Swapping residues in a nanobody against a 2'-5' RNA ligase family protein

The target was a 2'-5' RNA ligase family protein from Sphingosinicellaceae.

Target sequence: MTDTATPSATDHRPLILTAQLDRTAAARFEALRRAHFPPERNIVPAHVTLFHQLPGSTLDAVVAHLLAVARAQPVLMADVAPPRSLGNGVAFDLRCPELTTLHADLAAHWAGLTIAQDHGRLRPHVTVQNKVSAATAAATLQLLAADFMPWRVQVTGVTLWRYLGGPWQHIRDIGFRAPRR

Starting nanobody, numbered sequentially along the chain: EVQLVESGGGLVQPGGSLRLSCAASGRTSSVTIMAWYRQAPGKGRELVAGITKKGKTFYADSVKGRFTISRDNAKNTLYLQMNSLRPEDTAVYYCVALFPLGFGRLRPPDGDFLYWGQGTLVTVSS

In silico complex, binder last:
């Protein structure tokens, strides 16, 4: 992370909020994305989007609220569902009712600041392929669905980014409360 | 932890045939899927064919009917029989081994679950 991620009040470039997965899960989805996403289009890491767009000028308030929420939010468990078609790609849904609740609470807190795409019930997912032919996507789906077994991943926090017109600039990782050992 | 060594690539005329082999070594007992990917100049890697431990096979539409994937579990070897080769099949072909994404193991294996060979070049000259 760099200090250049701290925006001025006049920076209007949008913010993106993603859920953070445990290191092993993140690495596995990243490897799948590197294998199947067209490399010229694969300019962001594998991710779980919570909010596609928040106003760039609200960065300080967004960070402050996320820190407050995260202080009380335990690490969550999500079930990885079988892969599904996006038509021209493949994604894995995550089943995590607590993440859906967190999203709804954030959407209510940020009412008036979010775009319509972010107003509906969250369907968290990781896209590992997009922007390919339907035939390529069908083959990838068959491969990834073969011998699929459901498994569980941790949602360990959230990550805030600034959208730069293609690439994303990392701003902040905000971790959830770890389980007591 | 899995090593994959491809062989069998080379130069072939359009309409010809080649057979690629991939010798797997290391912790191969946990590998559930083996596959061939290819990368043509200026393009991304694409899946060519895959096969499960039980022998279920998958093919990209562009190669279906011309290529046959098989595996010899006793020799830990993956094969790709490529018939009726075309210039658009020119690429580096990679052997790939997939470990399960999540299982009854309490911890996942260290490192990657998706292992790549170094590749073998297939050139189909027009």
């Amino acid at each position: 992370m760099t200090d250049t991620a701290t925006p001025s009040a006049t920076d209007h470039r949008p913010l993106i909020l993603t859920a953070q997965l445990d290191r092993t899960a993140a690495a596995r989805f990243e490897a799948l994305r590197r294998a199947h996403f067209p490399p010229e289009r694969n300019i962001v890491p594998a991710h779980v989007t919570l909010f596609h767009q928040l106003p760039g000028s609200t960065l300080d308030a967004v960070v402050a609220h996320l820190l407050a929420v995260a202080r009380a939010q335990p690490v969550l468990m999500a079930d990885v569902a079988p892969p599904r078609s996006l038509g021209n790609g493949v994604a894995f849904d995550l089943r995590c009712p607590e993440l859906t609740t967190l999203h709804a609470d954030l959407a209510a807190h940020w009412a008036g600041l979010t775009i319509a795409q972010d107003h509906g019930r969250l369907r968290p997912h990781v896209t590992v392929q997009n922007k390919v032919s339907a035939a390529t996507a069908a083959a990838t789906l068959q491969l990834l669905a073969a011998d699929f077994m459901p498994w569980r991943v941790q949602v360990t926090g959230v990550t805030l980014w600034r959208y730069l017109g293609g690439p994303w600039q990392h701003i902040r990782d905000i971790g959830f409360r770890a389980p007591r050992r | 932890e899995v090593q994959l060594v491809e062989s069998g690539g080379g130069l072939v005329q359009p309409g010809g045939s080649l057979r690629l082999s991939c010798a797997a070594s290391g912790r191969t007992s946990s590998v559930t899927i083996m596959a061939w990917y290819r990368q043509a100049p200026g393009k991304g890697r694409e899946l060519v064919a895959g096969i499960t431990k039980k022998g279920k096979t998958f093919y990209a539409d562009s190669v279906k009917g011309r290529f046959t994937i098989s595996r010899d579990n006793a020799k830990n070897t993956l094969y790709l029989q490529m018939n009726s080769l075309r210039p658009e099949d020119t690429a580096v072909y990679y052997c790939v081994a997939l470990f399960p994404l999540g299982f009854g193991r309490l911890r996942p294996p260290d490192g990657d679950f998706l292992y790549w060979g170094q590749g073998t070049l297939v050139t189909v000259s027009s």

Nothing here was measured; the structures and the effects on binding are all computational predictions.

Trial 1 made the swap F103→W in CDR3, which was predicted to be about neutral. The phenylalanine had rested against target M149, whereas the tryptophan only grazed target R28 and W151. The larger ring apparently found nothing better to lie on, and the starting sequence remained the working design.

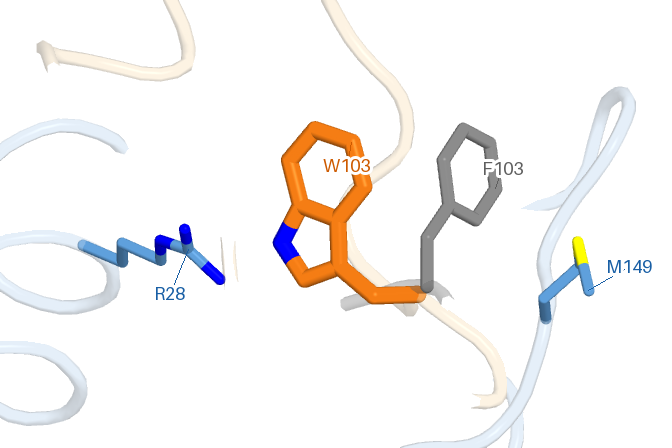
F103→W near target R28 and M149, with the old side chain in gray, the new one in orange and target residues in blue. The close-ups each come from a single predicted structure, whose polar contacts are dashed; the text counts only contacts that most of the models share.

Trial 2 combined F58→V in CDR2 with L101→E in CDR3, and predicted affinity fell sharply. Binder F58 had covered Q142, L143 and A146 on a target helix. Binder L101 had sat against target R28, L32 and W151, with a backbone hydrogen bond to R28. The variant could not be placed reliably. Putting a carboxylate in a largely nonpolar site is a plausible cause, though the smaller residue at 58 may also have mattered.

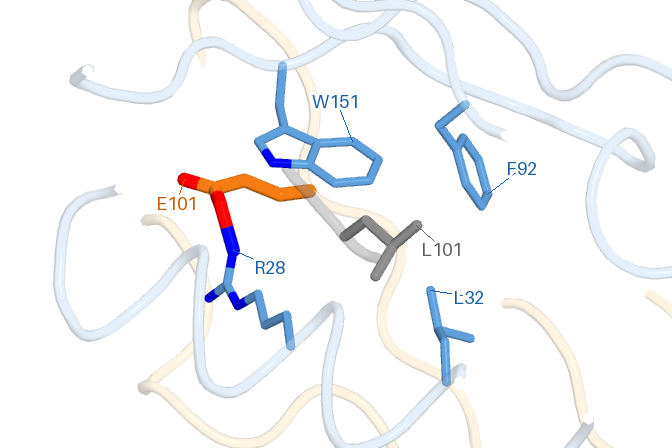
L101→E with target R28, L32, F92 and W151.

In trial 3, the single CDR1 swap I33→F was predicted to weaken binding greatly. The isoleucine had touched target L143 and A146, and with phenylalanine no dependable binding mode emerged. Both residues are hydrophobic, so the likely problem was a rigid ring too bulky for the space beside the helix.

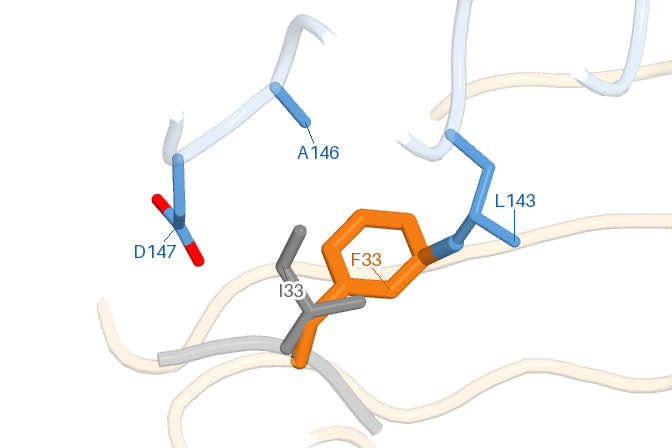
I33→F with target L143, A146 and D147.

Trial 4 paired S30→G in CDR1 with F58→I and was predicted to bind better. Binder position 30 had no consistent contact with the target before or after. At 58, isoleucine kept target Q142 and L143 and exchanged A146 for A139, toward the other end of the same helical face. A branched aliphatic side chain may fit there better than a flat ring, but an effect of the glycine on loop shape cannot be excluded. Both swaps entered the working design.

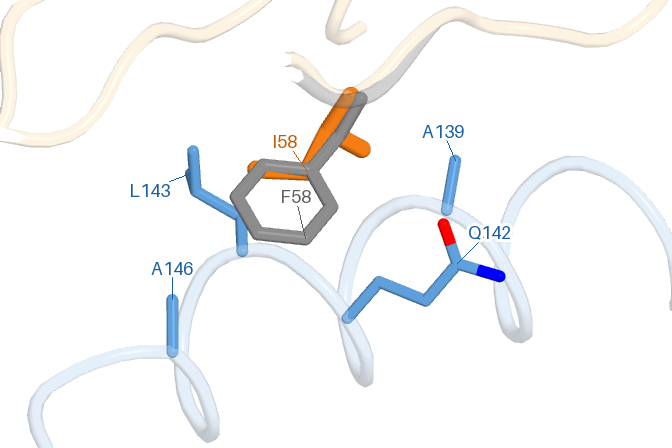
F58→I with target A139, Q142, L143 and A146.

Trial 5 introduced I33→P and, in CDR2, T52→H, a pair predicted to be strongly deleterious. Binder I33 had leaned on target L143, while binder T52 had skimmed target A146 and D147. The new complex was too uncertain to read contacts from. Proline removes a backbone NH and restricts the chain, and histidine needs more room than threonine, so either could have disturbed this edge.

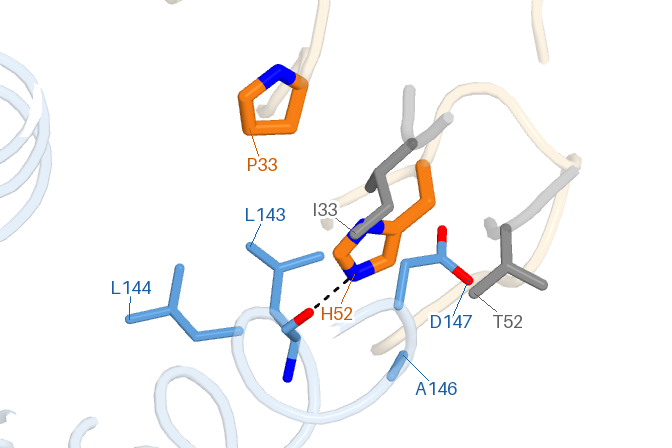
T52→H and I33→P with target L143, L144, A146 and D147.

With T32→L and A35→V in the binder's CDR1, trial 6 was predicted to bind far worse. The threonine had lightly touched target D147, and the alanine had just reached target L143. The variant had no trustworthy placement, and such faint contacts explain little. Leucine may be a poor neighbor for an aspartate, or valine may have crowded the residues around it.

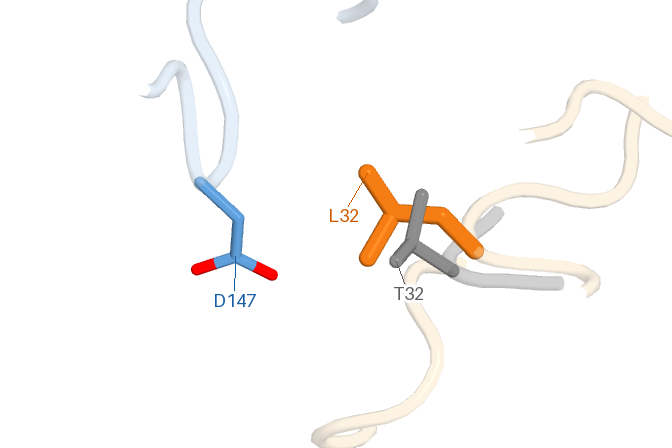
T32→L beside target D147.

Trial 7 brought back F103→W, now with L114→V in CDR3, and predicted affinity dropped steeply. Binder position 103 moved from target M149 to W151. Binder L114 had brushed target A31 and L32, but the shorter valine made no lasting contact. Since the tryptophan alone had been about neutral, suspicion falls on the valine, although that earlier comparison used a different background.

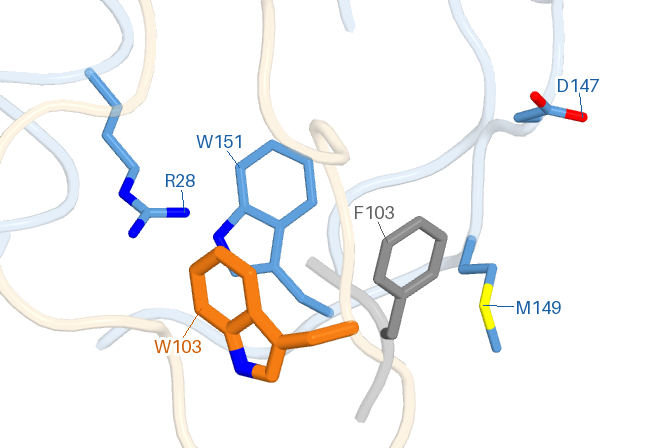
F103→W with target R28, D147, M149 and W151.

Trial 8 replaced two glycines, G50→V in CDR2 and G102→M in CDR3, and was predicted to weaken binding severely. Binder G50 had been just within reach of target L143, and binder G102 of target M149, P150 and W151. No convincing arrangement was found for the variant. Glycine permits close approach and unusual backbone angles, and a side chain at either site might have prevented these.

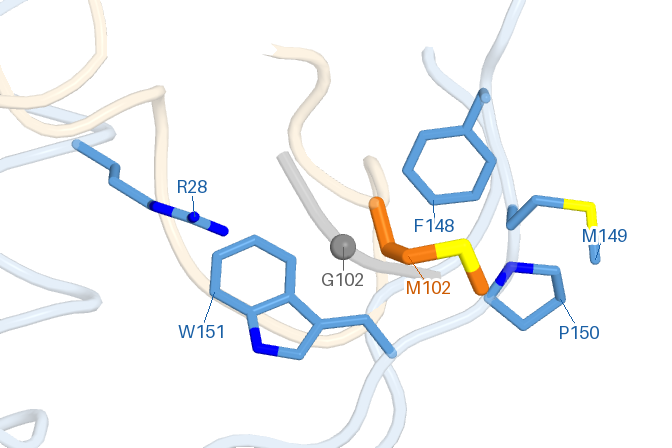
G102→M, with the variant laid onto the earlier design's pose, near target R28, F148, M149, P150 and W151.

In trial 9, the CDR3 swaps L101→Y and P108→R lowered predicted affinity. Tyrosine preserved the backbone hydrogen bond to target R28 and the packing against L32 and W151, but lost the leucine's packing against R28 and F92. Binder P108 had also lain against target R28, and its replacement made no regular contact. Charge repulsion between the arginines, a looser loop or a poorer fit at 101 could each have contributed.

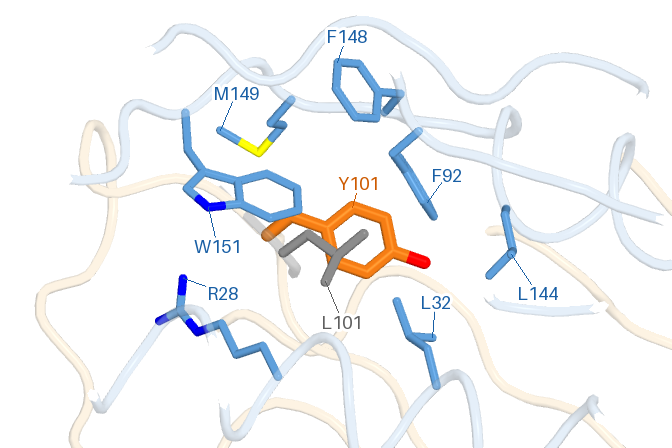
L101→Y among target R28, L32, F92, L144, F148, M149 and W151.

Trial 10, carrying I33→M and F103→K, was predicted to bind worse. Methionine still met target L143, as isoleucine had. Lysine only skirted target M149 and W151, where phenylalanine had pressed against M149. The contacts point to lost hydrophobic packing at 103, but the swaps were not tested separately.

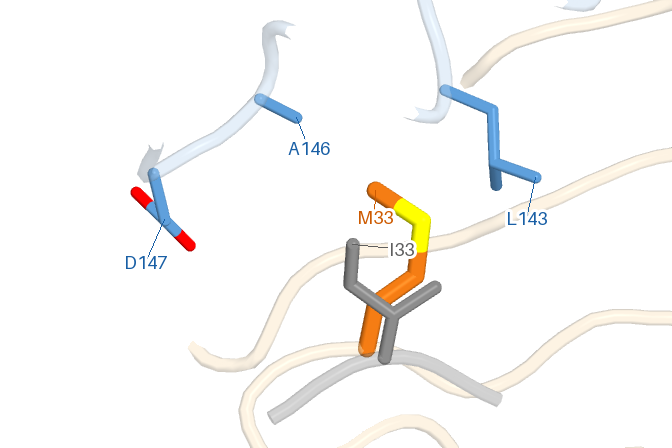
I33→M with target L143, A146 and D147.

Trial 11 made L98→V and G102→L in CDR3, with a large fall in predicted affinity. Both positions lost their light contacts, 98 with target L144 and 102 with target M149, P150 and W151. Farther away, binder I58 left target A139 and binder L101 left target L32, although binder L114 gained target A35. This suggests that the swaps changed how the nanobody was seated.

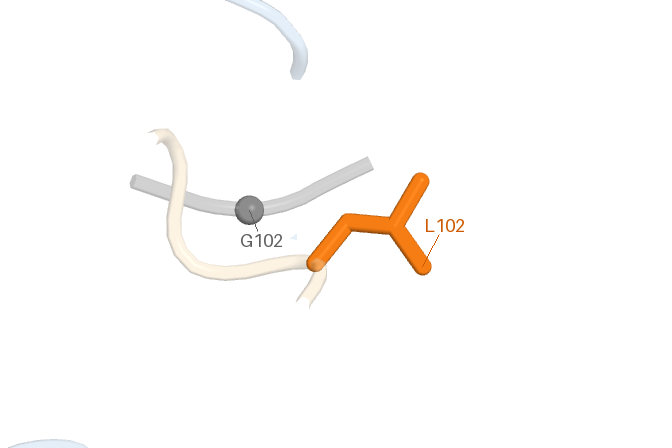
G102→L, with the old binder laid onto the new pose and no target residue close enough to draw.

Trial 12 joined L101→I with L114→M and was predicted to strengthen binding. Isoleucine kept target F92 and W151 and added L144, while giving up L32 and R28, including the backbone hydrogen bond. Methionine settled against target A35, where the leucine had only glanced off target A31 and L32. Binder F103 also picked up target W151. Both swaps kept hydrophobic character and changed shape, so a closer fit is the likely reason, though neither can be credited alone. The working design took both.

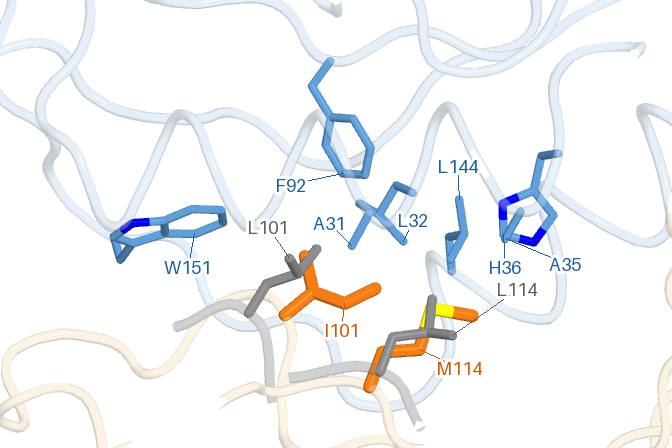
L101→I and L114→M with target A31, L32, A35, H36, F92, L144 and W151.

Trial 13 tested I58→N with P108→Y, which was predicted to be highly deleterious. Binder I58 had covered target A139, Q142 and L143, while binder P108 by then made only marginal contact with target T24 and R28. The variant's position on the target was unresolved. A polar amide probably suits that mostly nonpolar helix face poorly, and losing the proline may have reshaped CDR3.

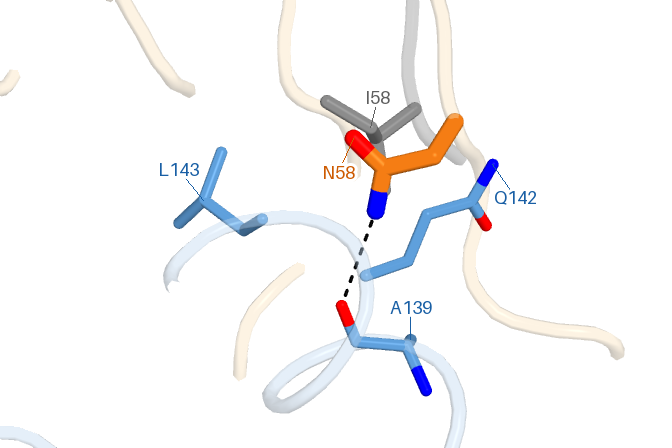
I58→N with target A139, Q142 and L143.

In trial 14, the lone CDR3 swap G104→R raised predicted affinity. The glycine had formed a backbone-to-backbone hydrogen bond with target P150, whereas the arginine had no persistent target contact. Elsewhere, binder T32 gained a hydrogen bond to target D147, and binder I33 and P100 closed in on the same aspartate. Meanwhile, binder I101 lost target L144 and binder F103 lost target W151. The benefit therefore seems indirect, perhaps from a shift in the loop that improved the fit around D147. The swap was kept in the working design.

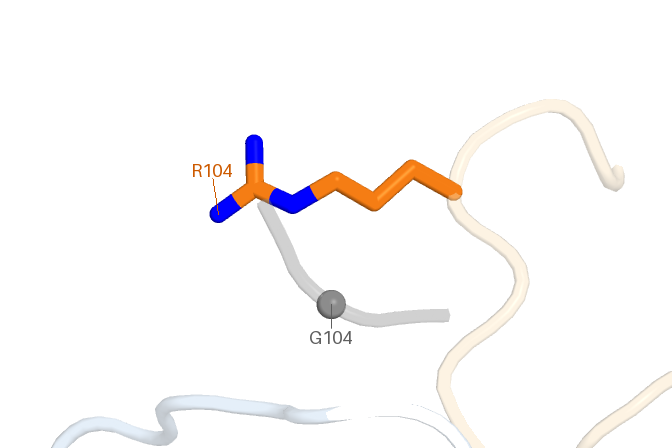
G104→R, with the old binder laid onto the new pose and no target residue near enough to show.

Trial 15 combined G102→M with F113→V in CDR3 and was predicted to bind much worse. The methionine reached target M149, and valine still touched target R28 and L32, as phenylalanine had. However, binder P100 came away from target D147 and M149, and binder I101 lost the packing it had regained on target R28. The added side chain may have wedged the loop outward, and valine offers less surface than an aromatic ring.

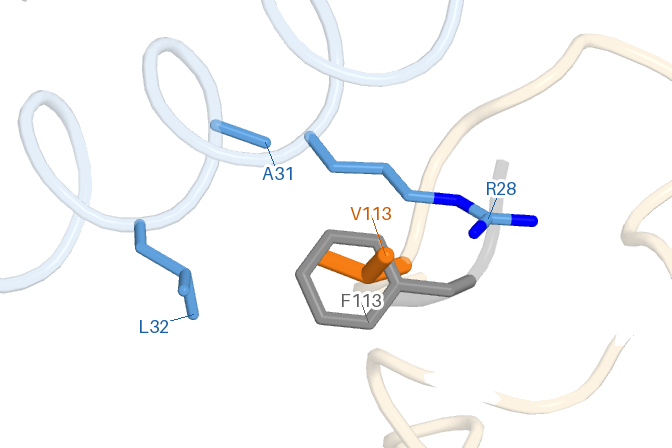
F113→V with target R28, A31 and L32.

The best design overall was the one from trial 14, carrying S30→G, F58→I, L101→I, G104→R and L114→M. It was predicted to bind far better than the starting nanobody, and its interface was modelled with confidence.

Final sequence: EVQLVESGGGLVQPGGSLRLSCAASGRTSGVTIMAWYRQAPGKGRELVAGITKKGKTIYADSVKGRFTISRDNAKNTLYLQMNSLRPEDTAVYYCVALFPIGFRRLRPPDGDFMYWGQGTLVTVSS

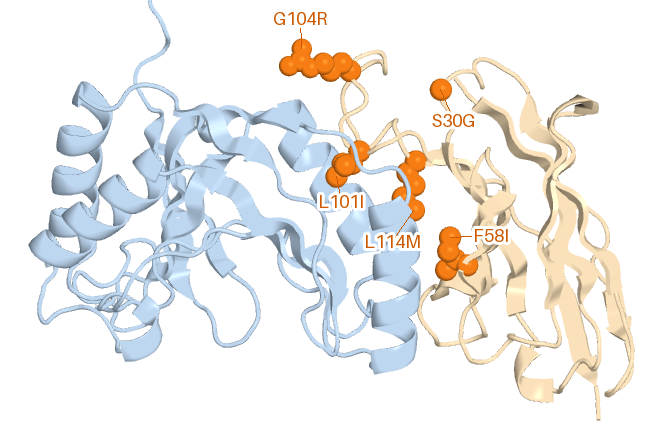
The whole final complex, with the target in pale blue, the binder in pale orange and the side chains that differ from the start as orange spheres.

For this target, the predictions favored well-fitted hydrophobic side chains over added bulk. Binder position 101 did best as isoleucine, which ended up among target R28, F29, L32, F148 and W151, with the backbones of binder I101 and F103 both hydrogen bonding to R28. Binder F113 covered target R28 and L32, and binder M114 and W116 lay against target A35. The target helix bearing A139 and L143 was met by the medium-sized aliphatic binder residues I33, L47 and I58. Binder T32 supplied a hydrogen bond to target D147, with binder P100 alongside. In the binder framework, Y37 hydrogen bonded to target H36 and D61 touched target A135, but neither was varied, nor were L47, P100 and W116.

The predictions argued most directly against phenylalanine at binder position 33, and for arginine over glycine at 104 despite its lack of contact. The remaining cautions rest on paired swaps and are less certain. Every variant that replaced binder G102 had much lower predicted affinity, so glycine is the safer choice there. The predictions also favored keeping binder positions 35 and 50 small, 108 a proline and 113 aromatic, while avoiding charge at 101 or 103, tyrosine at 101, leucine at 32, proline at 33, valine or asparagine at 58, and valine at 114.